# Mutations in an antibody Fv against an ArsR-type protein

The target is an HTH arsR-type domain-containing protein from Eubacteriales.

Target sequence: MLEAETTDSLSKLFKVLGDPTRIKILWALNVHDLCVLDICEVLGMTKSAVSHQLGTLKEAKLVKARREGKEVYYSLDDEHVKEIFETGIVHVSHRCKADF

Starting Fv, with heavy (HC) and light (LC) chains each numbered sequentially: VH: QITLKESGPTLVKPTQTLTLTCTFSGFSLDTSGRSLSWIRQPPGKALEWLASILSGDFKLYNPSLKSRLTVTKDTSKNQVVLTMTNMDPVDTATYYCARVDLGSFAYWGQGTLVTVSS VL: DIQMTQSPSSLSTSVGDRVTITCRASQDIDGDLAWYQQKPGKAPKLLIYDATSLQSGVASRFSGSGSGTDFTFTISSLQPEDVATYFCQQHQGGLWTFGQGTKLEIK

All the complexes here are computer models, so structures and binding outcomes alike are predicted rather than measured.

Round 1. If HC Gly33Ser is introduced, predicted binding weakens sharply, and the starting Fv remains the working design. This CDR-H1 glycine hydrogen bonds through its backbone to target Asp38. The serine variant cannot be placed reliably, but even a small side chain may hinder that close approach.

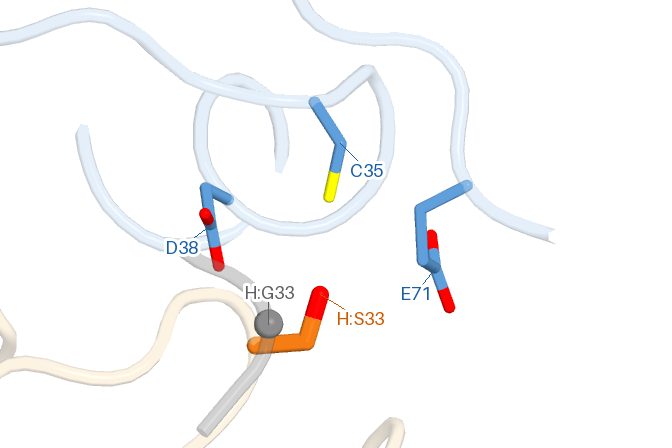
HC Gly33Ser, with the old residue gray, the new one orange, and target Cys35, Asp38 and Glu71 blue. The close-ups each come from a single predicted structure, whose polar contacts are dashed; the text counts only contacts that most of the models share.

Round 2. Swap in LC Gly93Leu and the Fv ends up a weaker binder in the model, so the glycine stays. It sits in CDR-L3, just brushing target Cys40, Gly44 and Met45 where a helix gives way to a loop. Leucine may be too bulky there, though its position is uncertain.

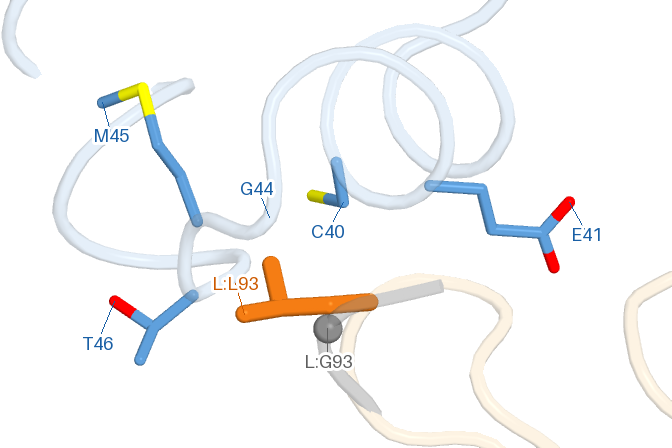
LC Gly93Leu laid onto the earlier pose, with target Cys40, Glu41, Gly44, Met45 and Thr46.

Round 3. For the HC Phe58Val variant, predicted affinity falls, and the mutation is dropped. The CDR-H2 phenylalanine lies against a hydrophobic patch of target Trp27, Ala28, Val31, Leu34 and Val42. The variant gives no dependable structure, but valine is probably too short to cover what the ring covers.

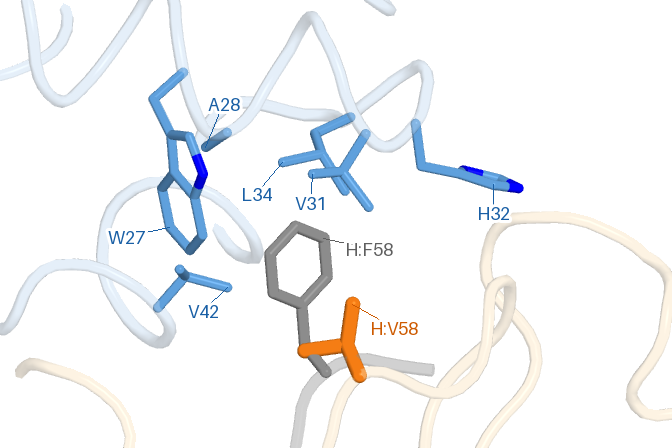
HC Phe58Val laid onto the earlier pose, with target Trp27, Ala28, Val31, Leu34 and Val42.

Round 4. If HC Leu102Lys and LC Gly94Tyr go in together, binding is expected to weaken greatly, and neither is kept. The CDR-H3 leucine rests on target Leu37 and Glu71, while the CDR-L3 glycine grazes target Cys40 and Glu41. Lost hydrophobic packing or crowding by tyrosine could each be responsible, and the poorly defined complex cannot separate them.

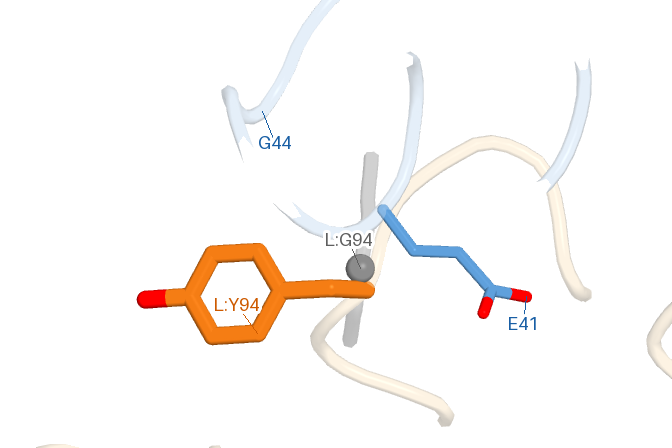
LC Gly94Tyr laid onto the earlier pose, with target Glu41 and Gly44.

Round 5. Swap in HC Gly103Pro and the Fv is predicted to bind far more weakly, so the working design stands. This CDR-H3 glycine only skims target Leu37 and Glu41, so its contacts explain little. Proline may forbid a backbone conformation the loop needs, although there is no trustworthy pose to check.

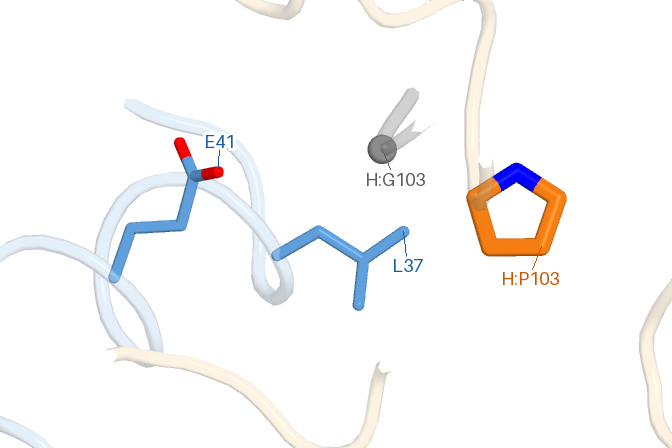
HC Gly103Pro with target Leu37 and Glu41.

Round 6. For HC Ser32Asp, computed affinity falls steeply, and serine is retained. From CDR-H1 it nestles against target Leu34 and Tyr73, hydrogen bonds to Asp38 and the Cys35 backbone, and bonds to Tyr73 through its own backbone. The variant's placement is unresolved, but a carboxylate here would probably repel target Asp38 and upset that network.

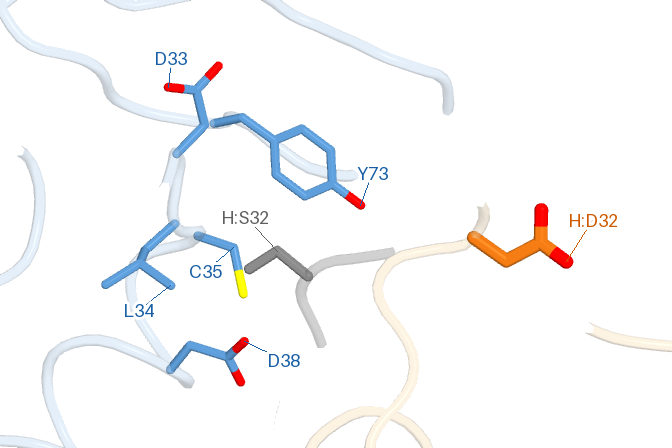
HC Ser32Asp laid onto the earlier pose, with target Asp33, Leu34, Cys35, Asp38 and Tyr73.

Round 7. If LC Trp96Arg is introduced, predicted binding improves greatly, and this becomes the working design. The CDR-L3 tryptophan simply leans on Glu41 in a target helix, whereas arginine forms a salt bridge with it. Giving that carboxylate a countercharge is the likely source of the gain. Elsewhere, target His32 picks up a hydrogen bond from the HC Asp30 backbone and packing from HC Ser55, while HC Leu102 eases off target Glu71.

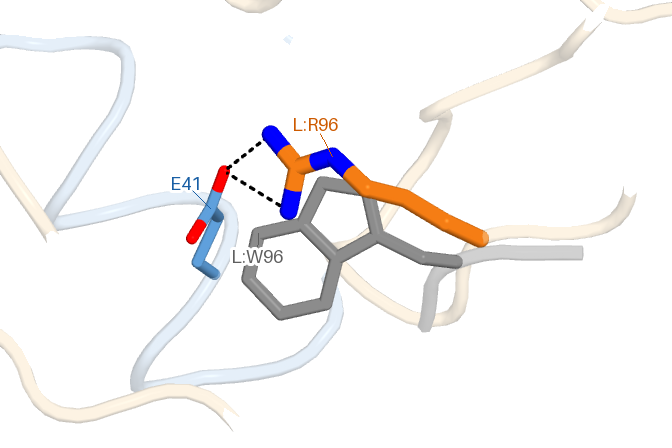
LC Trp96Arg with target Glu41.

Round 8. Swap in HC Gly56Asp with LC Gln92Asn and the modelled binding is much weaker than the working design's, so both are discarded. The CDR-H2 glycine has only glancing contact with target Val31 and His32, as does the CDR-L3 glutamine with target Thr46. Such light contacts do not explain the loss, and the variant has no settled pose.

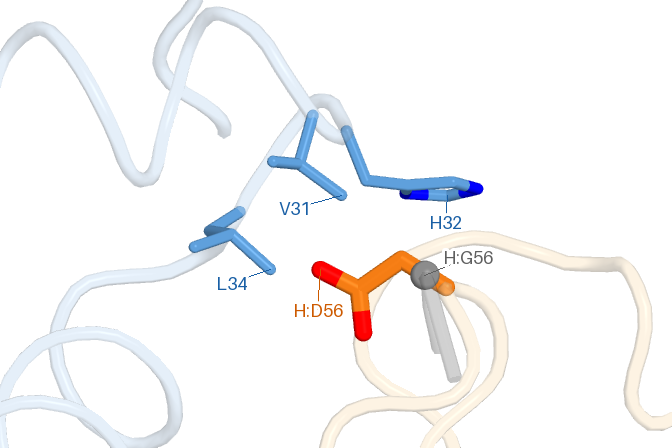
HC Gly56Asp laid onto the earlier pose, with target Val31, His32 and Leu34.

Round 9. For HC Gly56Arg alone, predicted affinity falls heavily, and glycine stays. Arginine cannot be located with confidence. Since variants with either charge fare badly, I suspect that space beside target Val31 and His32 is tight, or that the loop needs glycine's backbone freedom.

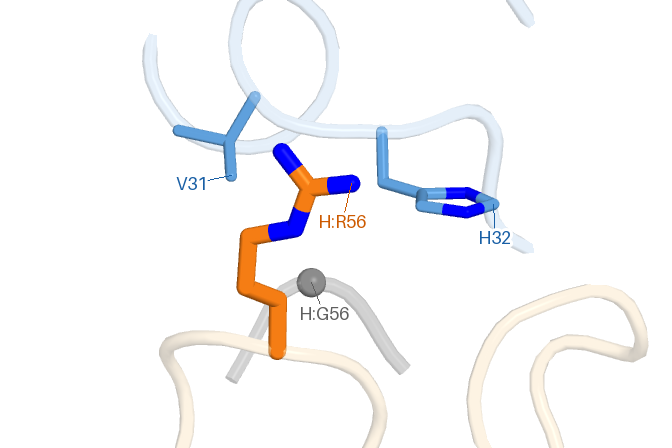
HC Gly56Arg with target Val31 and His32.

Round 10. If HC Leu60Tyr and HC Leu102Thr are introduced, computed binding weakens markedly, and neither carries forward. In CDR-H2, tyrosine lies against target Glu41 as leucine does, and HC position 102 remains in marginal contact with target Leu37 and Glu71. HC Ser32 shifts its packing from target Leu34 to Asp33, hinting at a displaced CDR-H1, but neither mutation can be singled out.

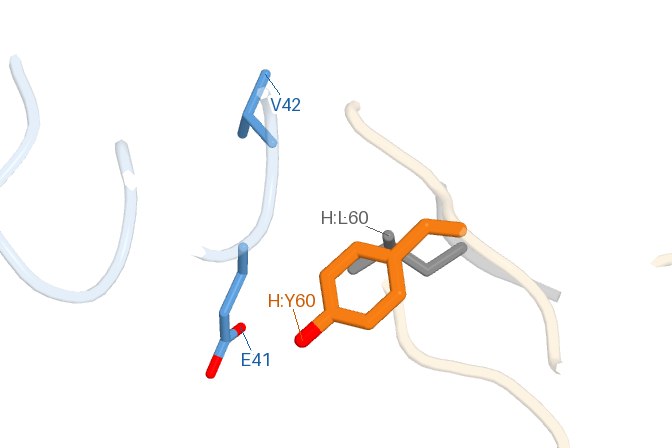
HC Leu60Tyr with target Glu41 and Val42.

Round 11. Swap in HC Ser55Asp and HC Leu102Phe and the prediction is a far weaker binder, so the pair is dropped. The CDR-H2 aspartate keeps serine's contact with target His32, and phenylalanine, despite its size, still only brushes target Leu37 and Glu71. The cost may lie in CDR-H1, where HC Asp30 loses its bond to target His32 and HC Ser32 leaves target Leu34.

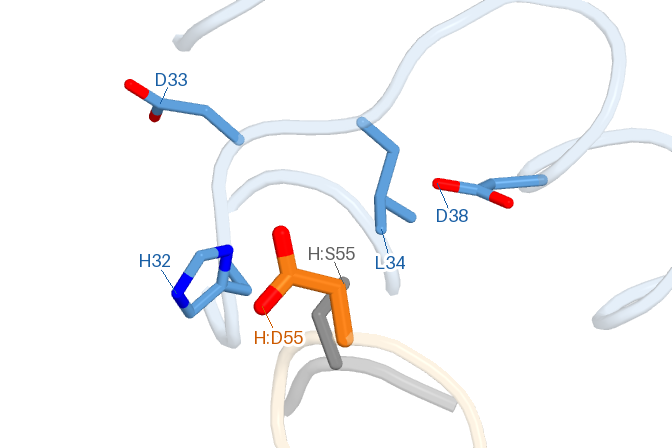
HC Ser55Asp with target His32, Asp33, Leu34 and Asp38.

Round 12. For HC Phe58Met with LC Arg96Trp, predicted affinity falls a long way, and the working design is unchanged. The pair removes both the ring on target Ala28, Val31, Leu34 and Val42 and the salt bridge to Glu41, and no reliable pose emerges. Given round 7, the reversion could suffice, so methionine's share is unknown.

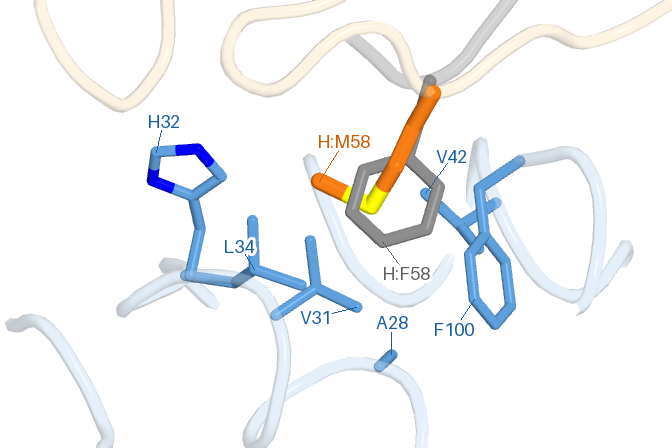
HC Phe58Met with target Ala28, Val31, His32, Leu34, Val42 and Phe100.

Round 13. If HC Leu54Arg is introduced, binding is predicted to weaken severely, and leucine is kept. This CDR-H2 residue sits against target Asp38, so arginine might seem a natural partner. But Asp38 already bonds to HC Ser32 and HC Gly33, and a long charged side chain may intrude on them. The variant is too uncertainly docked to confirm this.

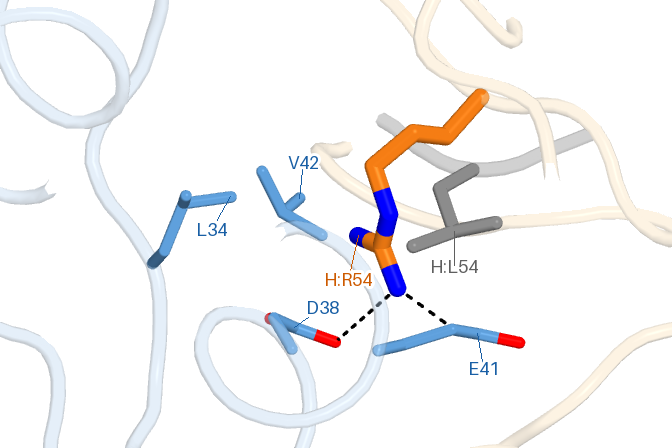
HC Leu54Arg with target Leu34, Asp38, Glu41 and Val42.

Round 14. Swap in HC Gly33Leu and the Fv ends up a much weaker binder in the model, so it is set aside. Leucine gains packing against target Asp33 and Tyr73 but gives up glycine's backbone bond to Asp38. Next door, HC Ser32 gains a backbone bond to target Tyr73 while losing its Leu34 packing and its bonds to Cys35 and Asp38. The new contacts apparently cannot repay the broken network.

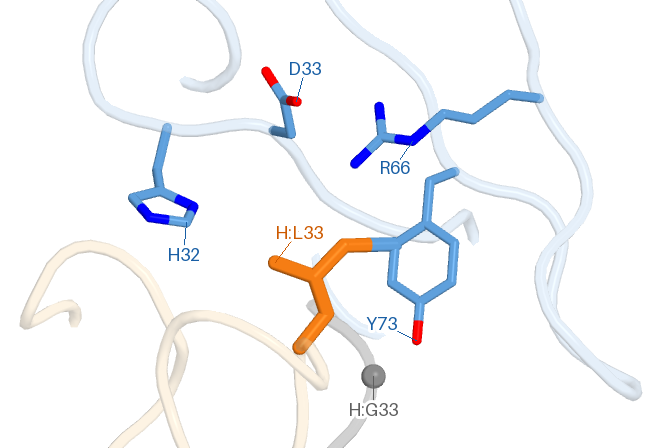
HC Gly33Leu, with the old binder laid onto the new pose, and target His32, Asp33, Arg66 and Tyr73.

Round 15. For HC Gly33Phe, expected affinity falls sharply, and glycine again stays. Phenylalanine reaches target His32, Asp33, Glu68 and Tyr73, and its backbone bonds to Tyr73 instead of Asp38. HC Arg34 even gains a salt bridge to target Glu71. However, HC Asp30 loses its bond to target His32, and HC Ser32 its hold on target Leu34 and Cys35. The close seating of this loop seems to matter more than added contacts.

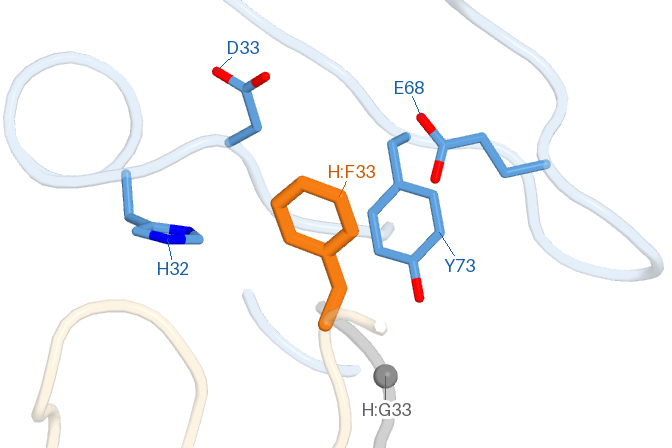
HC Gly33Phe, with the old binder laid onto the new pose, and target His32, Asp33, Glu68 and Tyr73.

Round 16. If HC Gly56Asn and HC Phe58Leu go in together, predicted binding weakens greatly, and both are rejected. One adds a side chain near target Val31 and His32, and the other takes the ring off the hydrophobic patch. Earlier rounds make both suspect, but the new contacts cannot be read with confidence.

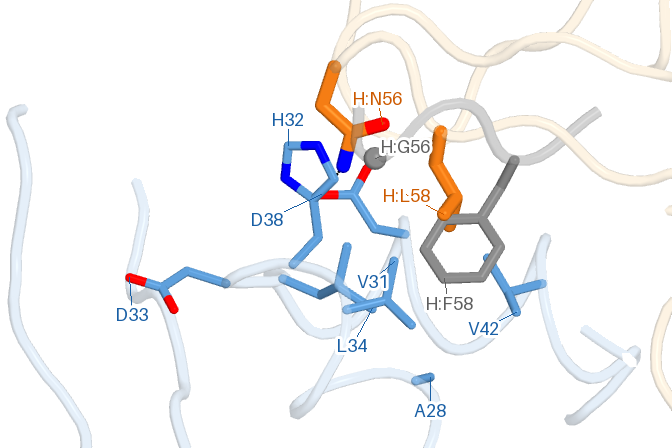
HC Gly56Asn and HC Phe58Leu with target Ala28, Val31, His32, Leu34 and Val42.

Round 17. Swap in HC Ser55Val and HC Leu60Thr and the Fv is predicted to bind more strongly, making this the working design. Valine keeps the contact with target His32, while threonine preserves leucine's packing against target Glu41 and adds a hydrogen bond to it. HC Leu54 also settles against target Glu41 and HC Leu102 against target Leu37, though HC Asp30 loses its bond to target His32. A hydroxyl beside the carboxylate is an attractive explanation, but the credit belongs to the pair.

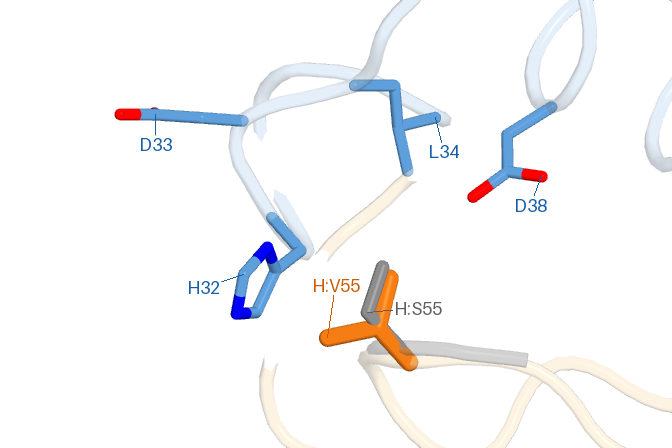
HC Ser55Val with target His32, Asp33, Leu34 and Asp38.

Round 18. For HC Thr60Asp, computed affinity falls, and threonine is retained. Its hydrogen bond and packing with target Glu41 give way to two negative charges close together, so repulsion is the likely cause.

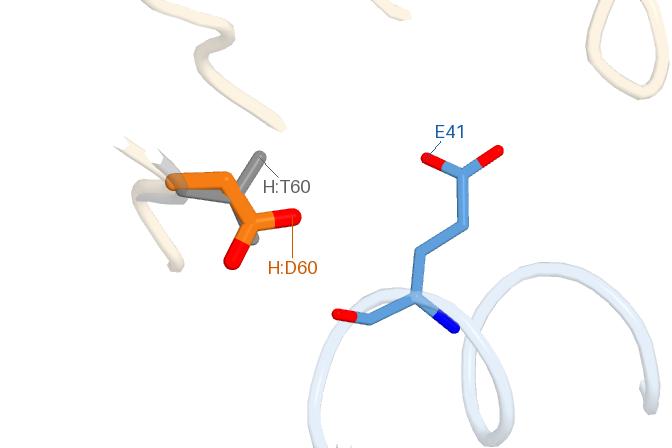
HC Thr60Asp with target Glu41.

The best design is that of round 17, carrying HC Ser55Val, HC Leu60Thr and LC Trp96Arg. It is predicted to bind far better than the starting Fv, and its interface is modelled with confidence.

Final sequence: VH: QITLKESGPTLVKPTQTLTLTCTFSGFSLDTSGRSLSWIRQPPGKALEWLASILVGDFKTYNPSLKSRLTVTKDTSKNQVVLTMTNMDPVDTATYYCARVDLGSFAYWGQGTLVTVSS VL: DIQMTQSPSSLSTSVGDRVTITCRASQDIDGDLAWYQQKPGKAPKLLIYDATSLQSGVASRFSGSGSGTDFTFTISSLQPEDVATYFCQQHQGGLRTFGQGTKLEIK

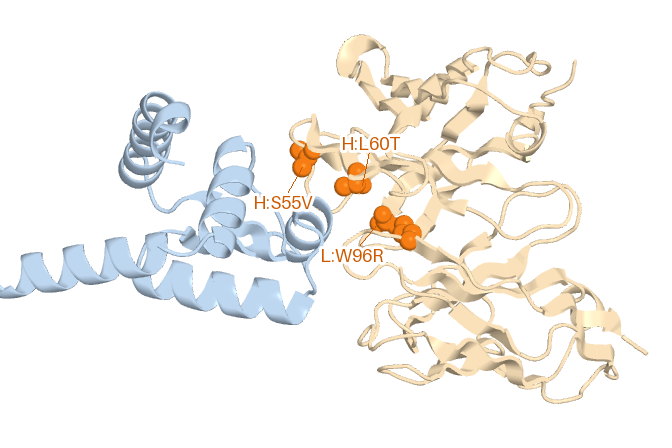
The whole final complex, with the target pale blue, the binder pale orange and the side chains that differ from the start as orange spheres.

The predictions favor a binder that treats the target's Glu41 and Asp38 differently. Glu41 suits a positive charge, arginine at LC 96, and probably a small hydrogen bond donor, threonine at HC 60. Asp38 suits a close approach by serine at HC 32 and glycine at HC 33, with leucine alongside at HC 54. The hydrophobic patch around target Val31, Leu34 and Val42 is best served, among the residues tried, by phenylalanine at HC 58.

Around these, HC Val55 meets target His32, HC Leu102 covers target Leu37 and Glu71, LC Gln92 rests on target Thr46, and LC Asp32 pairs with target Lys47, although none of these binder positions is tested alone.

The models disfavor acidic residues at HC 32 and HC 60, arginine at HC 54 and a smaller side chain at HC 58. They also favor keeping the glycines at HC 33, HC 56, HC 103 and LC 93, even where these hardly touch the target.